Fitting a minibinder to the loops of a fungal lectin domain

How does a helical protein grip a surface made mostly of loops? This site offers small hydrophobic patches of proline and valine, glycines with exposed backbone, and a scattering of polar side chains. A binder has to cover the greasy parts without crowding them, and replace the hydrogen bonds that polar groups give up when water leaves.

The target is a jacalin-type lectin domain-containing protein from Friedmanniomyces endolithicus, and the binder has 78 residues. All structures and outcomes here are computed, and none has been measured.

Target sequence: MHAAKIYPALLAFFAILHPAIAQNTTTVTPILTPIFTAQVFLGALVGPISIYDGAQVVEPITHGSINGTALNGTISAGGAAAIGVYANQTVHKTFVEVWGKTDDGMPFFVQVNGIGGVTGQFGSASVTIGGRYAYLEKQFILVSLTDNNANPPTAATIQGWLVSRTA

Starting binder: SSPEAAEQLRSLAEVVADKERRLREEPERWRTPAFREFLRYTLADYFLGMIDAEGLSPAERAEYERVRARLRRLAEAV

Each round makes a pair of swaps in the working design, the best binder up to that point, and is judged against it. Swaps are always in the binder.

Round 1. Are Asp18Glu and Glu37Gln harmful or helpful to the complex? Prediction: harmful. Asp18, in the binder's first helix, hydrogen-bonds to the target's Ser50. Glutamate still touches that serine but loses the bond, perhaps because its extra carbon misplaces the carboxylate. In the second helix, residue 37 shifts from the target's Asn88 to Gln89, so either swap could be responsible. Neither is kept.

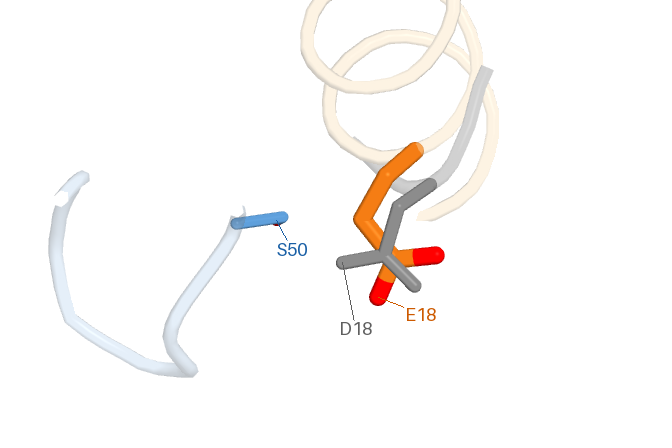
Asp18Glu beside the target's Ser50, with the old side chain gray, the new one orange and target residues blue. Throughout, dashed lines are the polar contacts of just the one model drawn; some don't hold up in repeat predictions, and the text doesn't count them.

Round 2. If we swap in Tyr41Lys and Phe47Tyr, does the binder hold on any differently? Prediction: not really, and the working design stays. Phe47, in the second helix, lies against the target's Pro48, Ala55, Val57 and Val85. Tyrosine keeps Pro48 and Val57, suggesting that this hydrophobic patch accepts either ring. Lys41 meets the target's Gln89, where Tyr41 met Asn88.

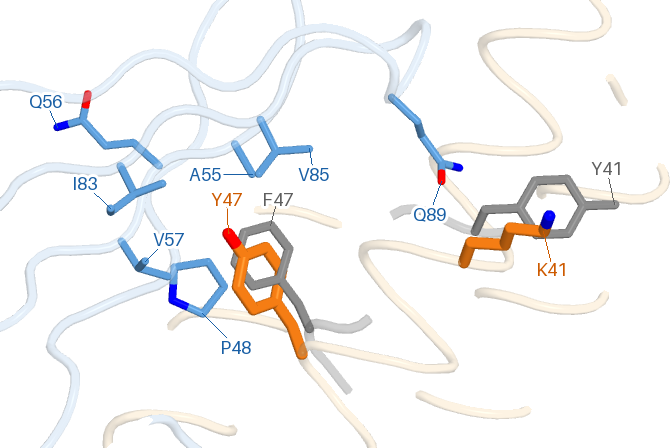
Phe47Tyr and Tyr41Lys, with target residues including Pro48, Val57 and Gln89.

Round 3. What do Phe38Tyr and Leu43Phe do to complex formation? Prediction: it is strongly disfavoured, and the pair is dropped. In the second helix, Phe38 rests on the target's Gly54, while Leu43 only grazes Ala55. Both swaps add bulk, so crowding is plausible, but the variant has no reliable placement on the target from which to read contacts.

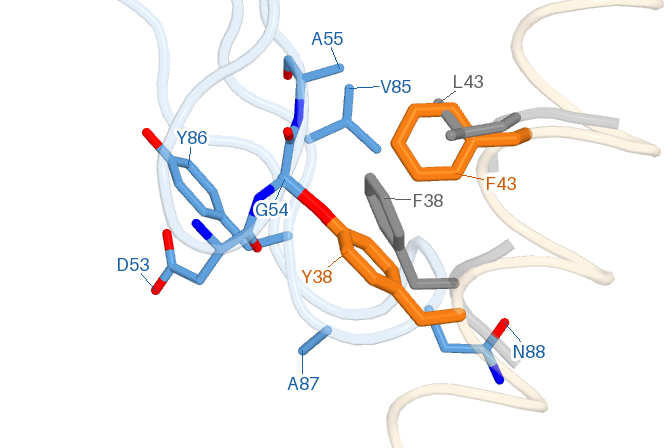
Phe38Tyr and Leu43Phe near the target's Gly54, Ala55 and Val85.

Round 4. Is binding impaired by Phe38Tyr with Gly49Asn? Prediction: yes, severely, so both are discarded. Again no dependable complex emerges. The binder's Gly49 had offered a backbone hydrogen bond to the target's Asn151, an approach that a side chain might obstruct. Phe38Tyr is common to this round and the previous one, hinting that its hydroxyl is unwelcome, though it is never tested alone.

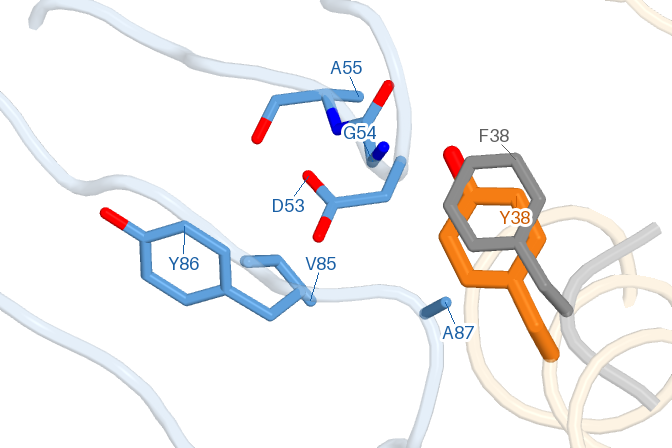
Phe38Tyr among target residues including Gly54, Val85 and Ala87.

Round 5. Do Ser11His and Trp30Thr help or harm the complex? Prediction: they harm it greatly and are set aside. His11, in the first helix, keeps serine's contacts with the target's Gly47 and Pro48. The clearer change is in the binder's loop, where Trp30 covered the target's Tyr52 and Asp53 and the small threonine makes no lasting contact. New hydrogen bonds from the binder's Arg22 and Glu26 to Tyr52 apparently cannot make up for the missing ring.

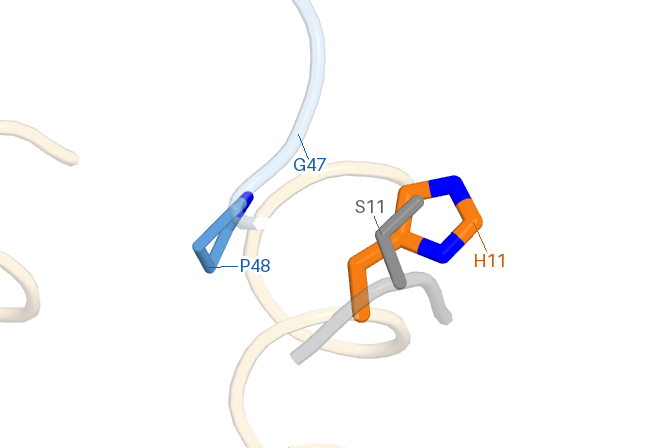
Ser11His beside the target's Gly47 and Pro48.

Round 6. With Asp45His and Tyr46Asn, does the binder's hold change? Prediction: it is much as before, and neither swap is adopted. Position 45, in the second helix, stays clear of the target with either side chain. Tyr46 leaned on the target's Gln89 and His92, whereas asparagine merely brushes Asn151. That ring therefore seems dispensable.

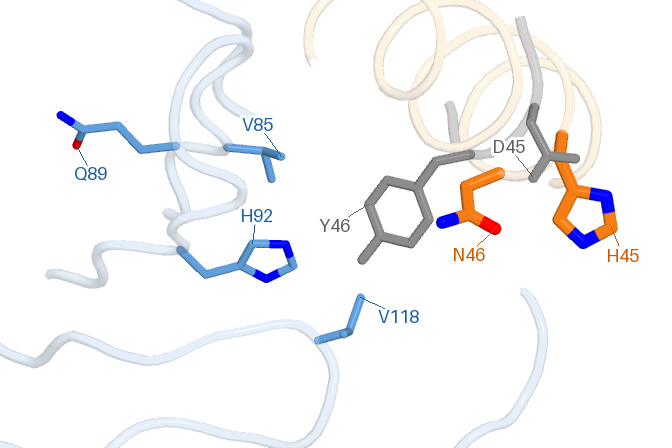
Tyr46Asn and Asp45His, with the target's Val85, Gln89, His92 and Val118.

Round 7. How do Tyr46Thr and Phe47Tyr affect complex formation? Prediction: it is favoured, and this variant becomes the working design. Thr46 gives up the target's Gln89 and His92, while Tyr47 retains Pro48 and Val57. Elsewhere, the binder's Phe38 gains the target's Ala55 and Ala87, and its Glu26 hydrogen-bonds to Tyr52. The second helix may be settling into a better fit. Yet Phe47Tyr and a smaller residue 46 each appeared in a neutral pair, so neither swap earns the credit alone.

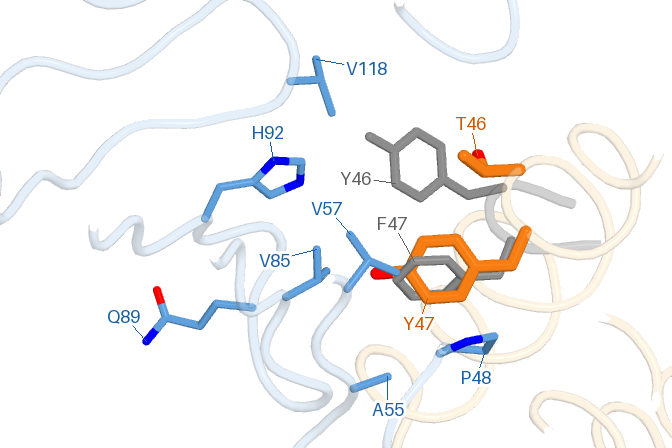
Phe47Tyr and Tyr46Thr, with target residues including Pro48, Val57, Gln89 and His92.

Round 8. Do Glu4Gln and Asp18Arg impair binding? Prediction: yes, drastically, and the working design stands. The variant finds no convincing position on the target. Glu4, near the start of the first helix, had touched the target's Ala44, and glutamine is similar in shape. The likelier culprit is arginine, which puts a long, positive side chain where a short acid bonded to the target's Ser50.

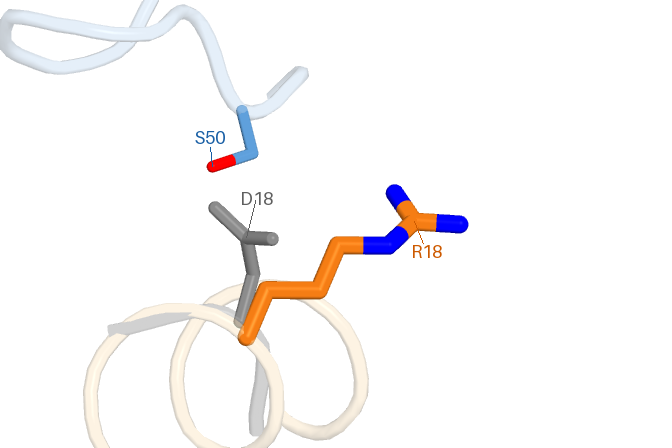
Asp18Arg laid onto the earlier design's pose, beside the target's Ser50.

Round 9. Are Arg22His and Met50Val helpful or harmful? Prediction: very harmful, so neither goes forward. His22, in the first helix, touches the target's Tyr52 just as arginine did. In the second helix, Met50 reached the target's Pro152 and Pro153, while valine meets Asn151 and Pro152. Valine is shorter and less suited to a helix, which may matter, but these modest contact changes do not explain so large a loss.

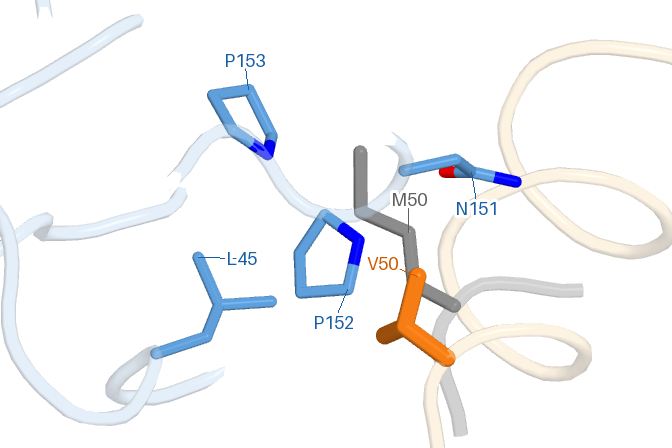
Met50Val with the target's Leu45, Asn151, Pro152 and Pro153.

Round 10. If we swap in Phe38Arg and Leu43Gln, is the target held any differently? Prediction: yes, far less well, and the pair is rejected. No trustworthy binding arrangement is found. In the working design, Phe38 nestles among the target's Gly54, Ala55, Val85 and Ala87, with Leu43 just skimming Ala55. A charge is probably costly in such nonpolar surroundings, and glutamine may also unsettle the binder's own packing.

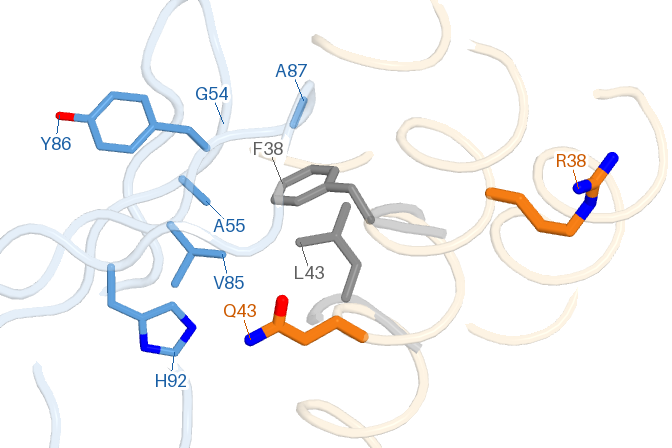
Phe38Arg and Leu43Gln laid onto the earlier design's pose, near the target's Ala55, Val85 and Ala87.

Round 11. What happens to complex formation with Tyr47Ile and Gly49Tyr? Prediction: it is strongly disfavoured, and both are dropped. Ile47 keeps the target's Pro48 but trades Val57 for Ala55. Where glycine hardly met the target, Tyr49 hydrogen-bonds to the backbone of Asn149 and Ala150 and lies against Asn151 and Pro153. Meanwhile, the binder's Phe38 loses Ala55 and its Met50 loses Pro152. The new contacts may come at the price of a displaced helix, or the ring at 47 may simply be missed.

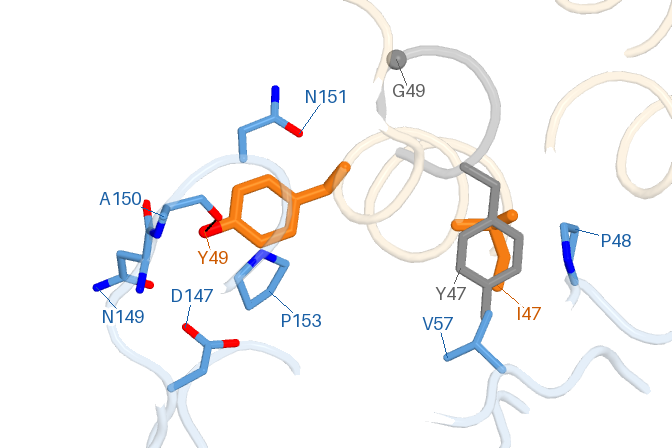
Tyr47Ile and Gly49Tyr, with target residues including Pro48, Val57, Asn149 and Asn151.

Round 12. Is binding impaired by Val15His and Glu37Thr? Prediction: yes, heavily, and the working design is unchanged. The variant cannot be placed with confidence. Glu37 no longer makes regular contact with the target, but Val15, in the first helix, sits against the target's Pro48, Ile49 and Ser50. A larger, more polar ring plausibly does not fit there.

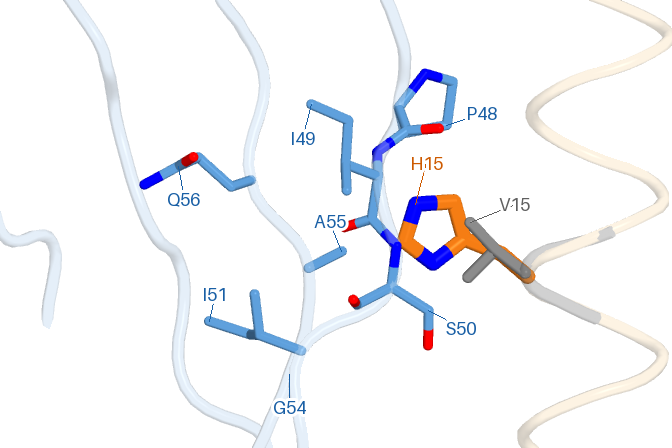
Val15His laid onto the earlier design's pose, near the target's Pro48, Ile49 and Ser50.

Round 13. Do Val15Tyr and Glu37Asp harm or help the complex? Prediction: they harm it badly and are left behind. Once more, no reliable complex forms in the model. Aspartate preserves the charge at a position away from the target, so suspicion falls on tyrosine. With the histidine result, this suggests that the space beside the target's Pro48 to Ser50 is too tight for a ring at 15.

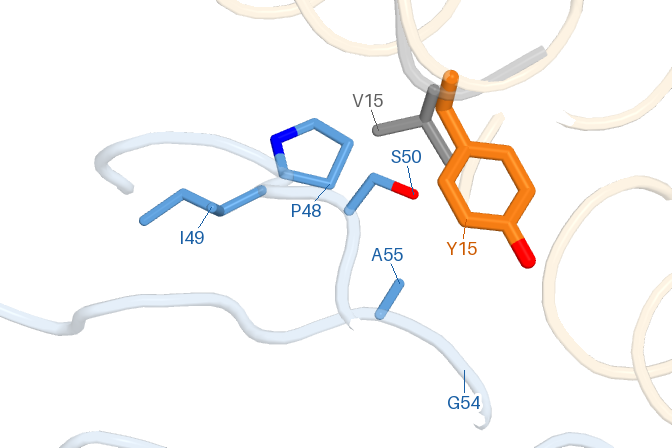
Val15Tyr laid onto the earlier design's pose, near the target's Pro48, Ile49 and Ser50.

Round 14. With Asp18Ser and Arg29Gln, does the binder hold on differently? Prediction: yes, less well, so neither is retained. Ser18 preserves the hydrogen bond to the target's Ser50, though not aspartate's snug contact. Arg29, in the binder's loop, lay against and hydrogen-bonded to the target's Tyr52 and formed a salt bridge with Asp53. Neutral glutamine loses all of this and only brushes Asn88, which may account for much of the decline.

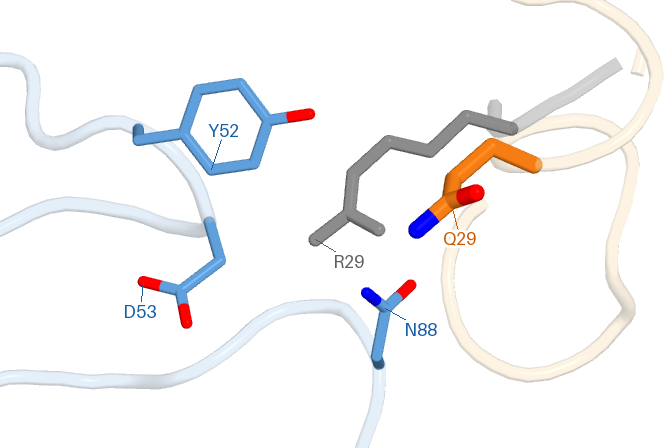
Arg29Gln with the target's Tyr52, Asp53 and Asn88.

Round 15. How does complex formation respond to Gln8Leu and Phe35Tyr? Prediction: it is essentially unaffected, and the working design remains. Gln8, in the first helix, hydrogen-bonded to the backbone of the target's Leu45. Leucine cannot, and only skims Leu45, Gly47 and Pro48. Tyr35, in the second helix, sits more firmly on the target's Ala87 than phenylalanine did. Either the lost bond matters little or the changes offset each other.

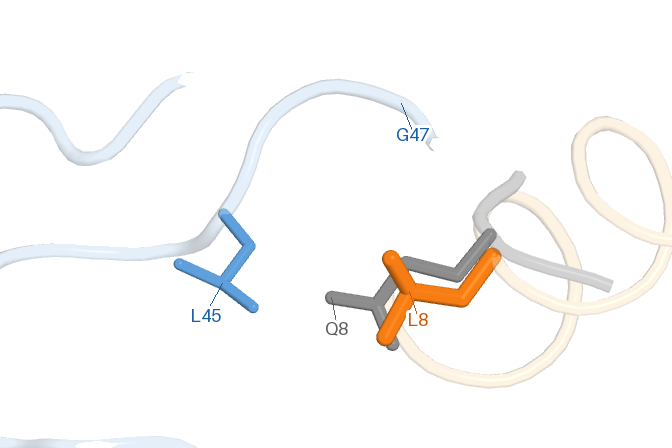
Gln8Leu beside the target's Leu45 and Gly47.

Round 16. Do Gln8Trp and Trp30Phe impair binding? Prediction: no, they enhance it, and both enter the working design. Trp8 exchanges glutamine's backbone hydrogen bond for broad contact with the target's Leu45, Gly47, Pro48 and Val57, plausibly covering a hydrophobic patch that leucine barely reached. Phe30 keeps a ring against the target's Tyr52, unlike the earlier threonine, and regains contact with Asp53. The backbone of the binder's Thr46 also bonds to the target's Asn151. The gain belongs to the pair, since neither swap is tested alone.

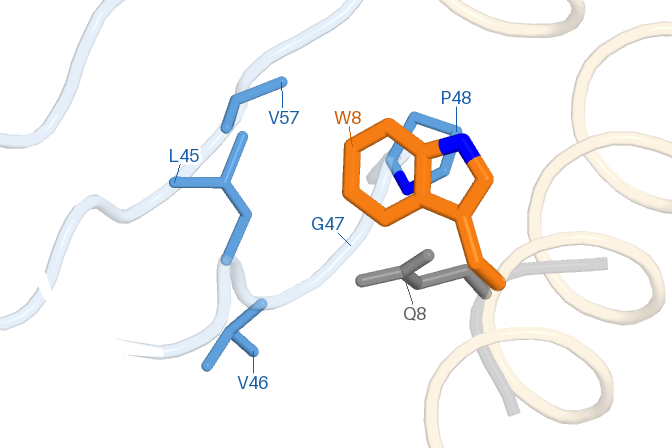
Gln8Trp with the target's Leu45, Val46, Gly47, Pro48 and Val57.

Round 17. Are Glu26Lys and Met50Asn harmful or helpful? Prediction: harmful, and they are not carried forward. Glu26, in the binder's loop, touched and hydrogen-bonded to the target's Tyr52, while lysine loses contact. Met50 spanned the target's Leu45, Asn151 and Pro152, but the shorter, polar asparagine keeps only Pro152. A restored salt bridge from the binder's Arg29 to the target's Asp53 seems insufficient to compensate.

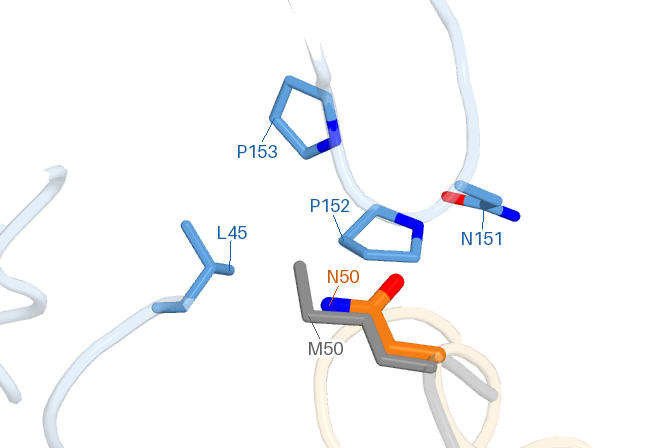
Met50Asn with the target's Leu45, Asn151, Pro152 and Pro153.

The best design overall is the one from round 16, carrying Gln8Trp, Trp30Phe, Tyr46Thr and Phe47Tyr. It is predicted to bind far better than the starting design, with a confidently modelled interface.

Final binder: SSPEAAEWLRSLAEVVADKERRLREEPERFRTPAFREFLRYTLADTYLGMIDAEGLSPAERAEYERVRARLRRLAEAV

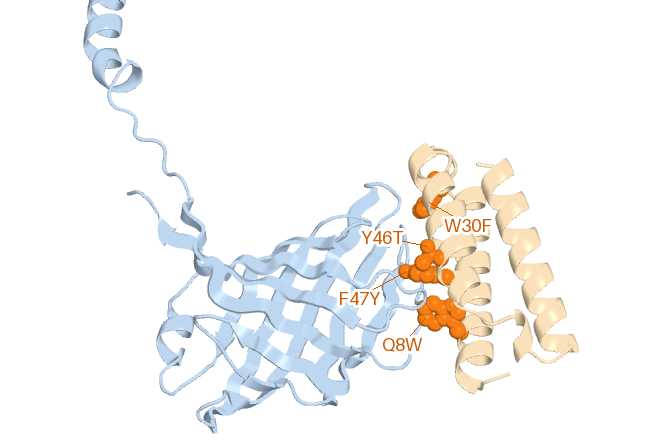
The final complex, with the target pale blue, the binder pale orange and side chains that differ from the start as orange spheres.

What does this target want? Allowing for the pairing of swaps, the predictions favor hydrophobic cover around its Pro48 and Val57, supplied by a broad tryptophan at binder position 8 and an aromatic ring at 47, with a compact valine at 15 alongside Pro48. They favor phenylalanine at 38 against the target's Ala55, Val85 and Ala87, and a long, flexible methionine at 50 against Leu45 and Pro152. Position 46 can be small.

On the polar side, they favor aspartate at binder position 18 for the target's Ser50. Lys19, never varied, also bonds to Ser50 and to the backbone of Ile51 and Gly54. The target's Tyr52 is best surrounded by the binder's Arg22, Glu26, Arg29 and an aromatic residue at 30.

The predictions argue against rings at binder position 15, a hydroxyl or charge at 38, longer side chains at 18, shorter ones at 50, and removing the ring at 30 or 47. They also favor leaving Leu43 and Gly49 alone, since even a replacement that added contacts came with a much poorer predicted complex.